Substitutions in an antibody Fv against a Streptomyces STAS domain-containing protein

Target, a STAS domain-containing protein from Streptomyces: MGVQVEHHVEVRPDEDGVRVIVCVGEFDQDTLEPLRTSGARAASDPDVRRIVLDVSQVAFADSSMLNEMLFLLRTGRLVLAGPLPPQLSRLLDLTQARDLFPIADSVEAASSL

Starting Fv, with heavy and light chains each numbered sequentially: VH: QVQLVQSGAEVKKPGSSVKVSCKASGGRISHGPVSWVRQAPGQGLEWMGWINPGFDKTNYAQKFQGRVIITADESSNTAYMELNSLKSEDTAVYYCAKPDPTAEFDGDEPTYHEGEIWGQGTMVTVSS VL: DIVLTQTPLSLPVSLGDQASISCRSSQSLGPFSPLYEFHWYLQKPGQSPKLLIYKVSNRASGVPDRFSGSGSGTDFTLKISRVEAEDLGVYFCSQVVVISSQTFGAGTKLELK

Predicted complex (target, then binder):
Amino acid sequence: MGVQVEHHVEVRPDEDGVRVIVCVGEFDQDTLEPLRTSGARAASDPDVRRIVLDVSQVAFADSSMLNEMLFLLRTGRLVLAGPLPPQLSRLLDLTQARDLFPIADSVEAASSL
Amino acid sequence: QVQLVQSGAEVKKPGSSVKVSCKASGGRISHGPVSWVRQAPGQGLEWMGWINPGFDKTNYAQKFQGRVIITADESSNTAYMELNSLKSEDTAVYYCAKPDPTAEFDGDEPTYHEGEIWGQGTMVTVSS
Amino acid sequence: DIVLTQTPLSLPVSLGDQASISCRSSQSLGPFSPLYEFHWYLQKPGQSPKLLIYKVSNRASGVPDRFSGSGSGTDFTLKISRVEAEDLGVYFCSQVVVISSQTFGAGTKLELK
Repeated sequence: MGVQVEHHVEVRPDEDGVRVIVCVGEFDQDTLEPLRTSGARAASDPDVRRIVLDVSQVAFADSSMLNEMLFLLRTGRLVLAGPLPPQLSRLLDLTQARDLFPIADSVEAASSL
Repeated sequence: QVQLVQSGAEVKKPGSSVKVSCKASGGRISHGPVSWVRQAPGQGLEWMGWINPGFDKTNYAQKFQGRVIITADESSNTAYMELNSLKSEDTAVYYCAKPDPTAEFDGDEPTYHEGEIWGQGTMVTVSS
Repeated sequence: DIVLTQTPLSLPVSLGDQASISCRSSQSLGPFSPLYEFHWYLQKPGQSPKLLIYKVSNRASGVPDRFSGSGSGTDFTLKISRVEAEDLGVYFCSQVVVISSQTFGAGTKLELK
């Protein structure tokens, strides 16, 4: 029996108004709910000045995941922390969305960007 | 919640400039973008541009390139739109707007709603 | 550049009528167009515009369920199942290019016969 933990999405304690949301594993319509909830909470929190979405451990993303990333982008506070996994990188290229996202090579770099 | 209060009406001569202010309360002007939209009397809405103060980034509609300057001042919690070289066709109500997302709780689970908050508008009249 | 064409420009109704407003985009959004979002706004007399429907079919907070949006590609529709007095005003369609720009239609005035 493999372990599939509810820590699929991890939200770190805020530091200096930066909310870090860590994504691990596969993200599609069936697995997206924890990210949707964490994203909504961050987006509606007036004390959050920067949302860092750590996508470096995303194994798979589909159009529903991309829509959530675009929702966060529209807040004007989103930075992706990479490096971008190959499959996510291809999805952003296919949809012509790559250049819309601020992207940093690490959570530390994304937090200070 | 976030509210946006704009400066009062102005009457200007052609060739002059106007600077409209948009002060935020209940939130920070720098948390997310500020958009500017105008509406000439009896006409529709026209997007002018926006600023994202968190990334020091602006984007202007092509029509206003070179005439509009959008800025934000964190210390006064205020955004500004300056329009230069005014013409009579610039007579309009000028609005600022920001995203205003909300969460509704059903128990411990939030339901997210997209939203926008708009300022009350500033009438700028350009006449000779 | 995207042009949004609304029809009709004026829509006289009696209270209780169904109402339907169309908006056509000069540029197809395509089946995979997460970079383009489509919204409806209501501006009541003497007021600022307010977001009514976002992302084609989602009602903004506080918007009654008698409002519905639909559409894809170039053609979008706003419907009101039963017009009430508070629904009178000017309806604008809008297309947003994510984190880039916004375009508005010319507006449709919903008014009493």

All structures and binding outcomes here were computed predictions, and none was measured.

Trial 1. Light F32Q left predicted binding essentially unchanged. The CDR-L1 phenylalanine had only grazed target T95, and glutamine found no lasting partner. Light P34 also lost its contact with target T95, suggesting that this edge contributed little. The starting design remained the parent, the best design so far.

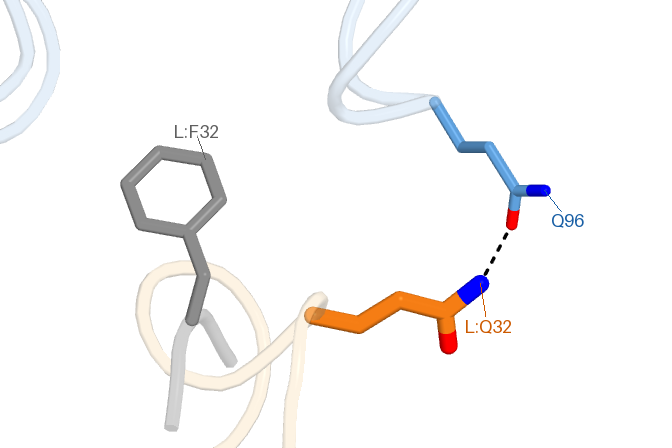
Light F32Q near target Q96, with the old side chain gray, the new one orange and the target blue. These views use one predicted model apiece and draw its polar contacts as dashes; the description keeps to bonds found in a majority of the models.

Trial 2. Light E37Y was favored by the calculation and entered the parent. This CDR-L1 substitution gave up a salt bridge to target R74 but kept the packing against it, while heavy P110 gained contact with target A40. An aromatic ring can lie along an arginine and costs less to desolvate than a carboxylate, which may have outweighed the lost ion pair.

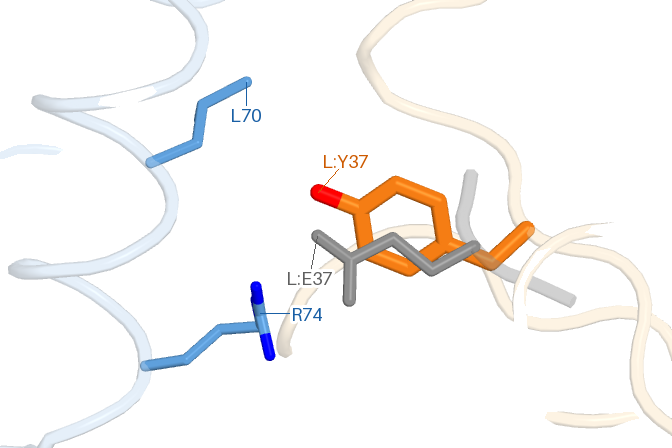
Light E37Y with target L70 and R74.

Trial 3. Heavy R28P was computed to be neutral and was not kept. The CDR-H1 arginine had no persistent contact, and proline merely brushed target P46, so the position appeared peripheral.

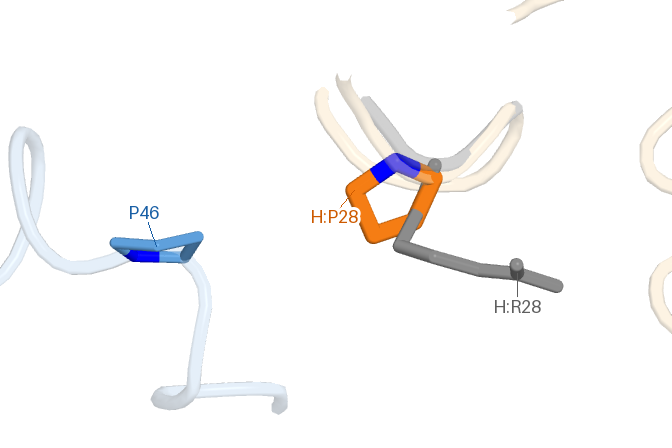
Heavy R28P beside target P46.

Trial 4. Heavy G32Q+K57R+P101I reduced predicted binding, and the parent stood. In CDR-H1, glutamine lost the glycine's main-chain hydrogen bond to the backbone of target T75. The CDR-H2 arginine only skimmed target residues D99 to P102, while the CDR-H3 isoleucine gained packing against target F71. The missing hydrogen bond was a plausible cost, although the trial did not separate the three substitutions.

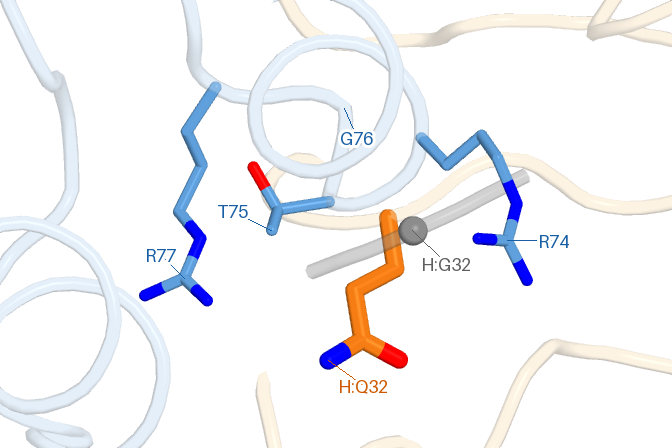
Heavy G32Q with target R74, T75, G76 and R77.

Trial 5. Heavy G54R was strongly disfavored by the calculation and was discarded. The backbone of this CDR-H2 glycine had hydrogen-bonded to target R50, whereas the variant could not be placed reliably on the target. A long cationic side chain may have been crowded or repelled near target R49, R50 and R77.

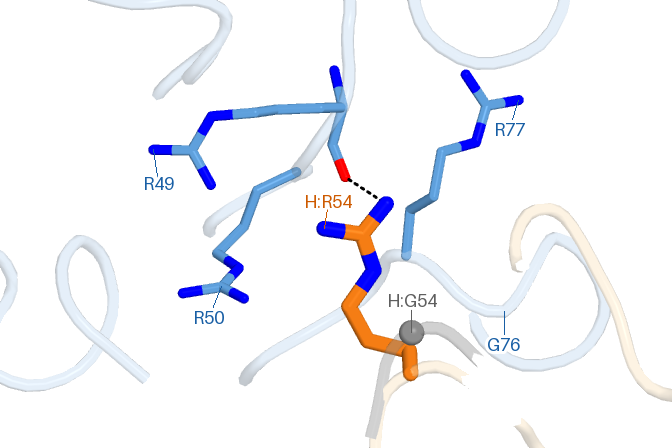
Heavy G54R with target R49, R50, G76 and R77.

Trial 6. Heavy G54Y + light V98I + light I99W was inferior by the score and was dropped. The tyrosine packed against and hydrogen-bonded to target R49 and R50, but neighboring heavy F55 lost its contact with target R50. In CDR-L3, the new isoleucine settled against target R74, and the tryptophan kept target L73 while exchanging target L100 for G76. Heavy H31 and N52 also gained hydrogen bonds, so the contacts did not readily explain the decline.

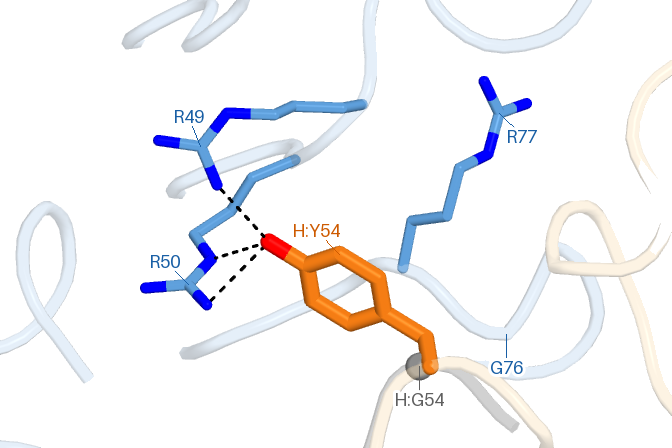
Heavy G54Y with target R49, R50, G76 and R77.

Trial 7. Heavy N52D + heavy E109P + light Y37F was computed to be highly unfavorable, leaving the parent in place. The aspartate loosened contact with target G76, and the phenylalanine lost the tyrosine's hold on target R74. The proline removed a negative charge near target E33 and met target F71. However, the Fv shifted, and heavy F105, P110 and Y112 lost their packing against target R41, A40 and F71, respectively. New contacts with target R74 and G76 apparently did not compensate, and no single substitution could be blamed.

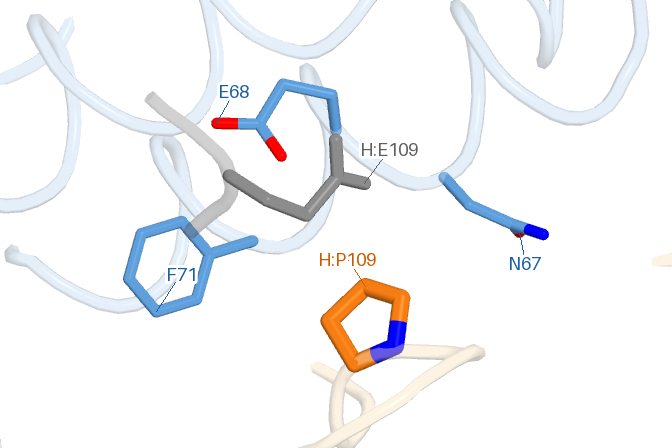
Heavy E109P with target N67, E68 and F71.

Trial 8. With heavy H31T+N52S+F105W, predicted binding was greatly reduced, and the set was rejected. In the parent, the histidine had rested against target P46 and R77, the asparagine against target G76, and the phenylalanine against target A40 and R41. The variant had no dependable binding geometry, so the cost could have arisen in any of the three heavy CDRs.

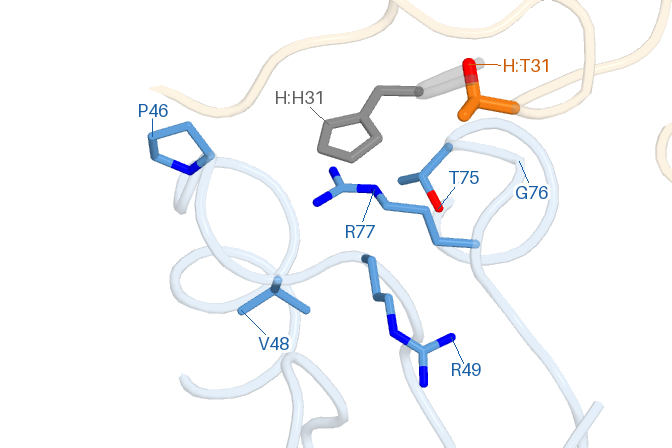
Heavy H31T with target P46, V48, R49 and T75 to R77.

Trial 9. Light F32D made no appreciable difference to predicted binding and was not adopted. Aspartate gave up the ring's faint contacts with target L94 and T95. As with glutamine, the aromatic side chain seemed dispensable.

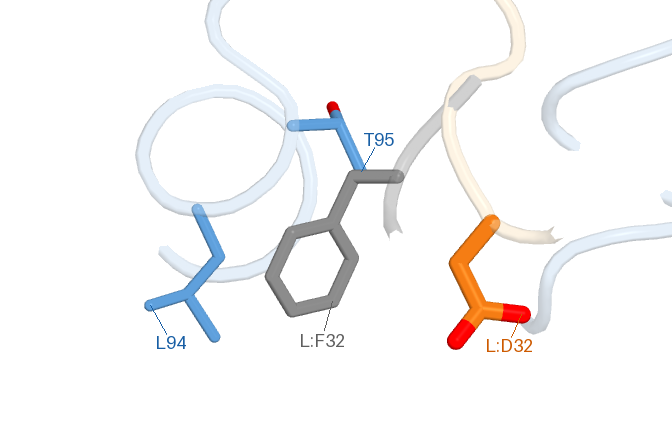
Light F32D beside target L94 and T95.

Trial 10. Heavy P110V improved predicted binding and was carried forward. Valine preserved the CDR-H3 proline's packing against target T37 and A40, extended it to target R36, and hydrogen-bonded through its backbone to target E33 and R36. Replacing proline frees an amide NH and relaxes the backbone, which probably helped the loop fit this helix. Heavy E109 also no longer lay near the like charge of target E33, and heavy H31 gained a hydrogen bond to target R77, although light I99 lost contact with target L100.

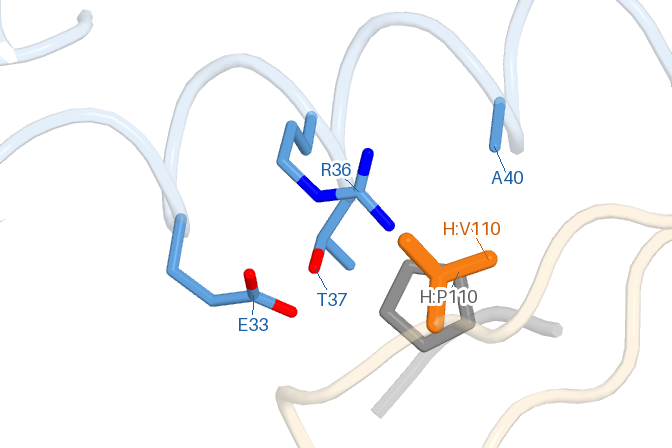
Heavy P110V with target E33, R36, T37 and A40.

Trial 11. Light I99W, now alone, was disfavored by the calculation and was set aside. Isoleucine had touched target L73 and R74, but tryptophan kept only the leucine. Light Y37 and V98 also lost their packing against target R74, suggesting that the bulky indole disrupted the cluster around it. Separating light K55 from that like-charged arginine was evidently not enough to offset this.

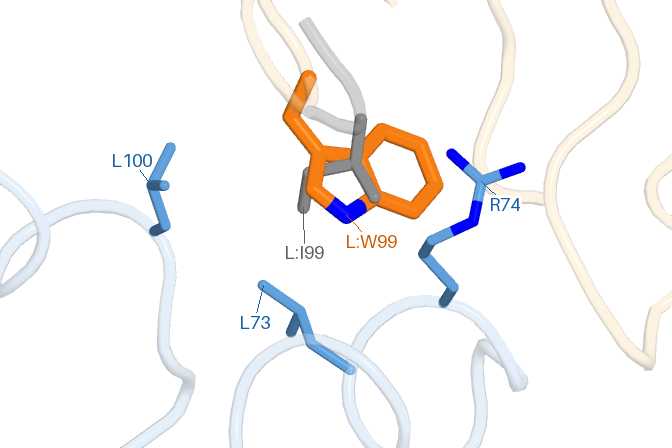
Light I99W with target L73, R74 and L100.

Trial 12. Heavy G54S + heavy D56G + light I99M was superior by the score and became the parent. Serine replaced the glycine's bond to target R50 with a hydrogen bond to the backbone of target G76. Heavy N52 gained one there too, while heavy F55 lost contact with target R77. Heavy position 56 had no stable partner before or after, and methionine maintained the packing against target L73 and R74. Better backbone recognition by CDR-H2 was a possible explanation, but no substitution was isolated.

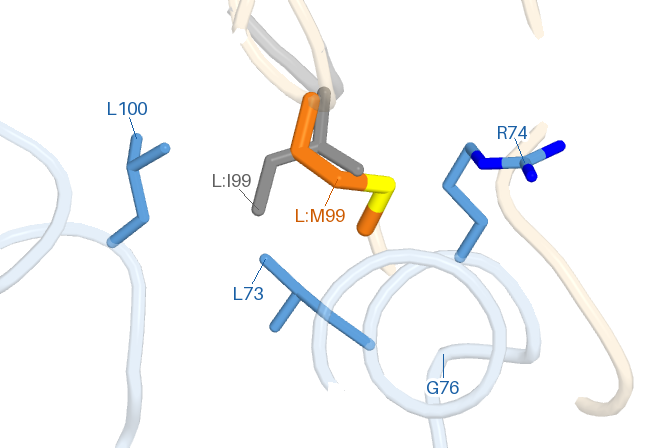
Light I99M with target L73, R74, G76 and L100.

Trial 13. Heavy K57R was expected neither to help nor to hurt, and the parent was retained. Lysine had made glancing contact with target D99, as arginine did with target D99 and L100, while heavy Y112 lost its packing against target A40. This result suggested that the other substitutions had caused the decline in trial 4, although the parent differed.

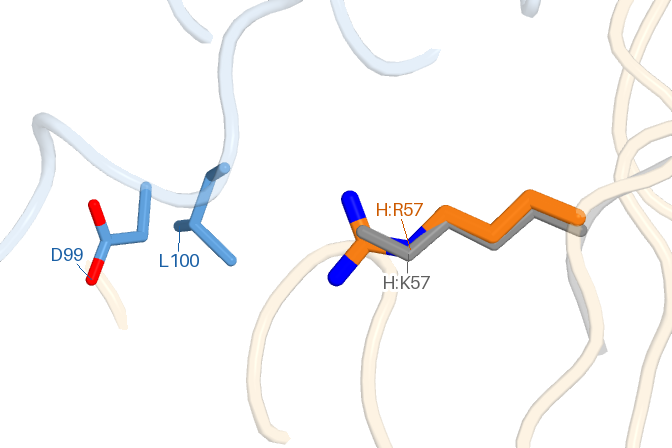
Heavy K57R beside target D99 and L100.

Trial 14. Heavy N52T+F55M+Y112F was computed to be unfavorable and was not kept. Threonine still touched target G76 but lost the hydrogen bond, and methionine held target V79 and P102 but not R50. In CDR-H3, phenylalanine retained target F71 but lost the tyrosine's hydrogen bond to the backbone of target R36 and its packing against target R36 and A40. Each conservative substitution thus preserved only part of an interaction, and any of them might have mattered.

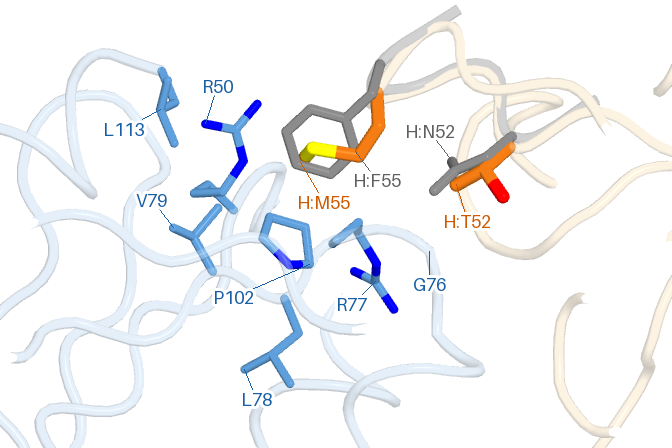
Heavy F55M and N52T with target R50, G76, V79 and P102.

The best design came from trial 12 and carried heavy G54S+D56G+P110V and light E37Y+I99M. Its predicted binding was greatly improved over the start, and its interface was modelled with confidence.

Final design: VH: QVQLVQSGAEVKKPGSSVKVSCKASGGRISHGPVSWVRQAPGQGLEWMGWINPSFGKTNYAQKFQGRVIITADESSNTAYMELNSLKSEDTAVYYCAKPDPTAEFDGDEVTYHEGEIWGQGTMVTVSS VL: DIVLTQTPLSLPVSLGDQASISCRSSQSLGPFSPLYYFHWYLQKPGQSPKLLIYKVSNRASGVPDRFSGSGSGTDFTLKISRVEAEDLGVYFCSQVVVMSSQTFGAGTKLELK

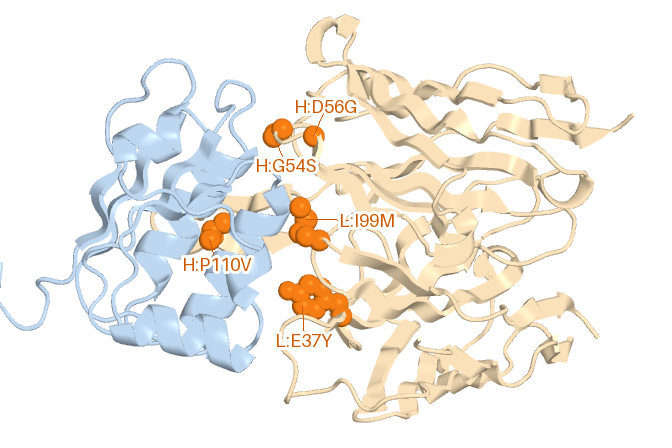
The final complex, with the target pale blue, the Fv pale orange and the substituted side chains as orange spheres.

The predictions favored surrounding target R74 with an aromatic ring at light Y37 and moderate-sized hydrophobic side chains at light V98 and M99, while heavy E114 supplied a salt bridge. Nonpolar light P34 and L35 covered the patch containing target L66, L70 and L100. Along the helix bearing target R36 and A40, the preferred arrangement was heavy V110, with its backbone free to hydrogen-bond, between aromatic heavy F105 and Y112. Target residues T75 to R77 were matched by hydrogen bonds from heavy H31, G32, N52 and S54, beside the ring of heavy F55 on target R50, V79 and P102.

The calculations argued against arginine at heavy 54 and tryptophan at light 99, and against combinations that sacrificed hydrogen bonds to the target backbone or displaced CDR-H3. Substitutions at the fringe, at light 32 and heavy 28 and 57, offered no predicted gain.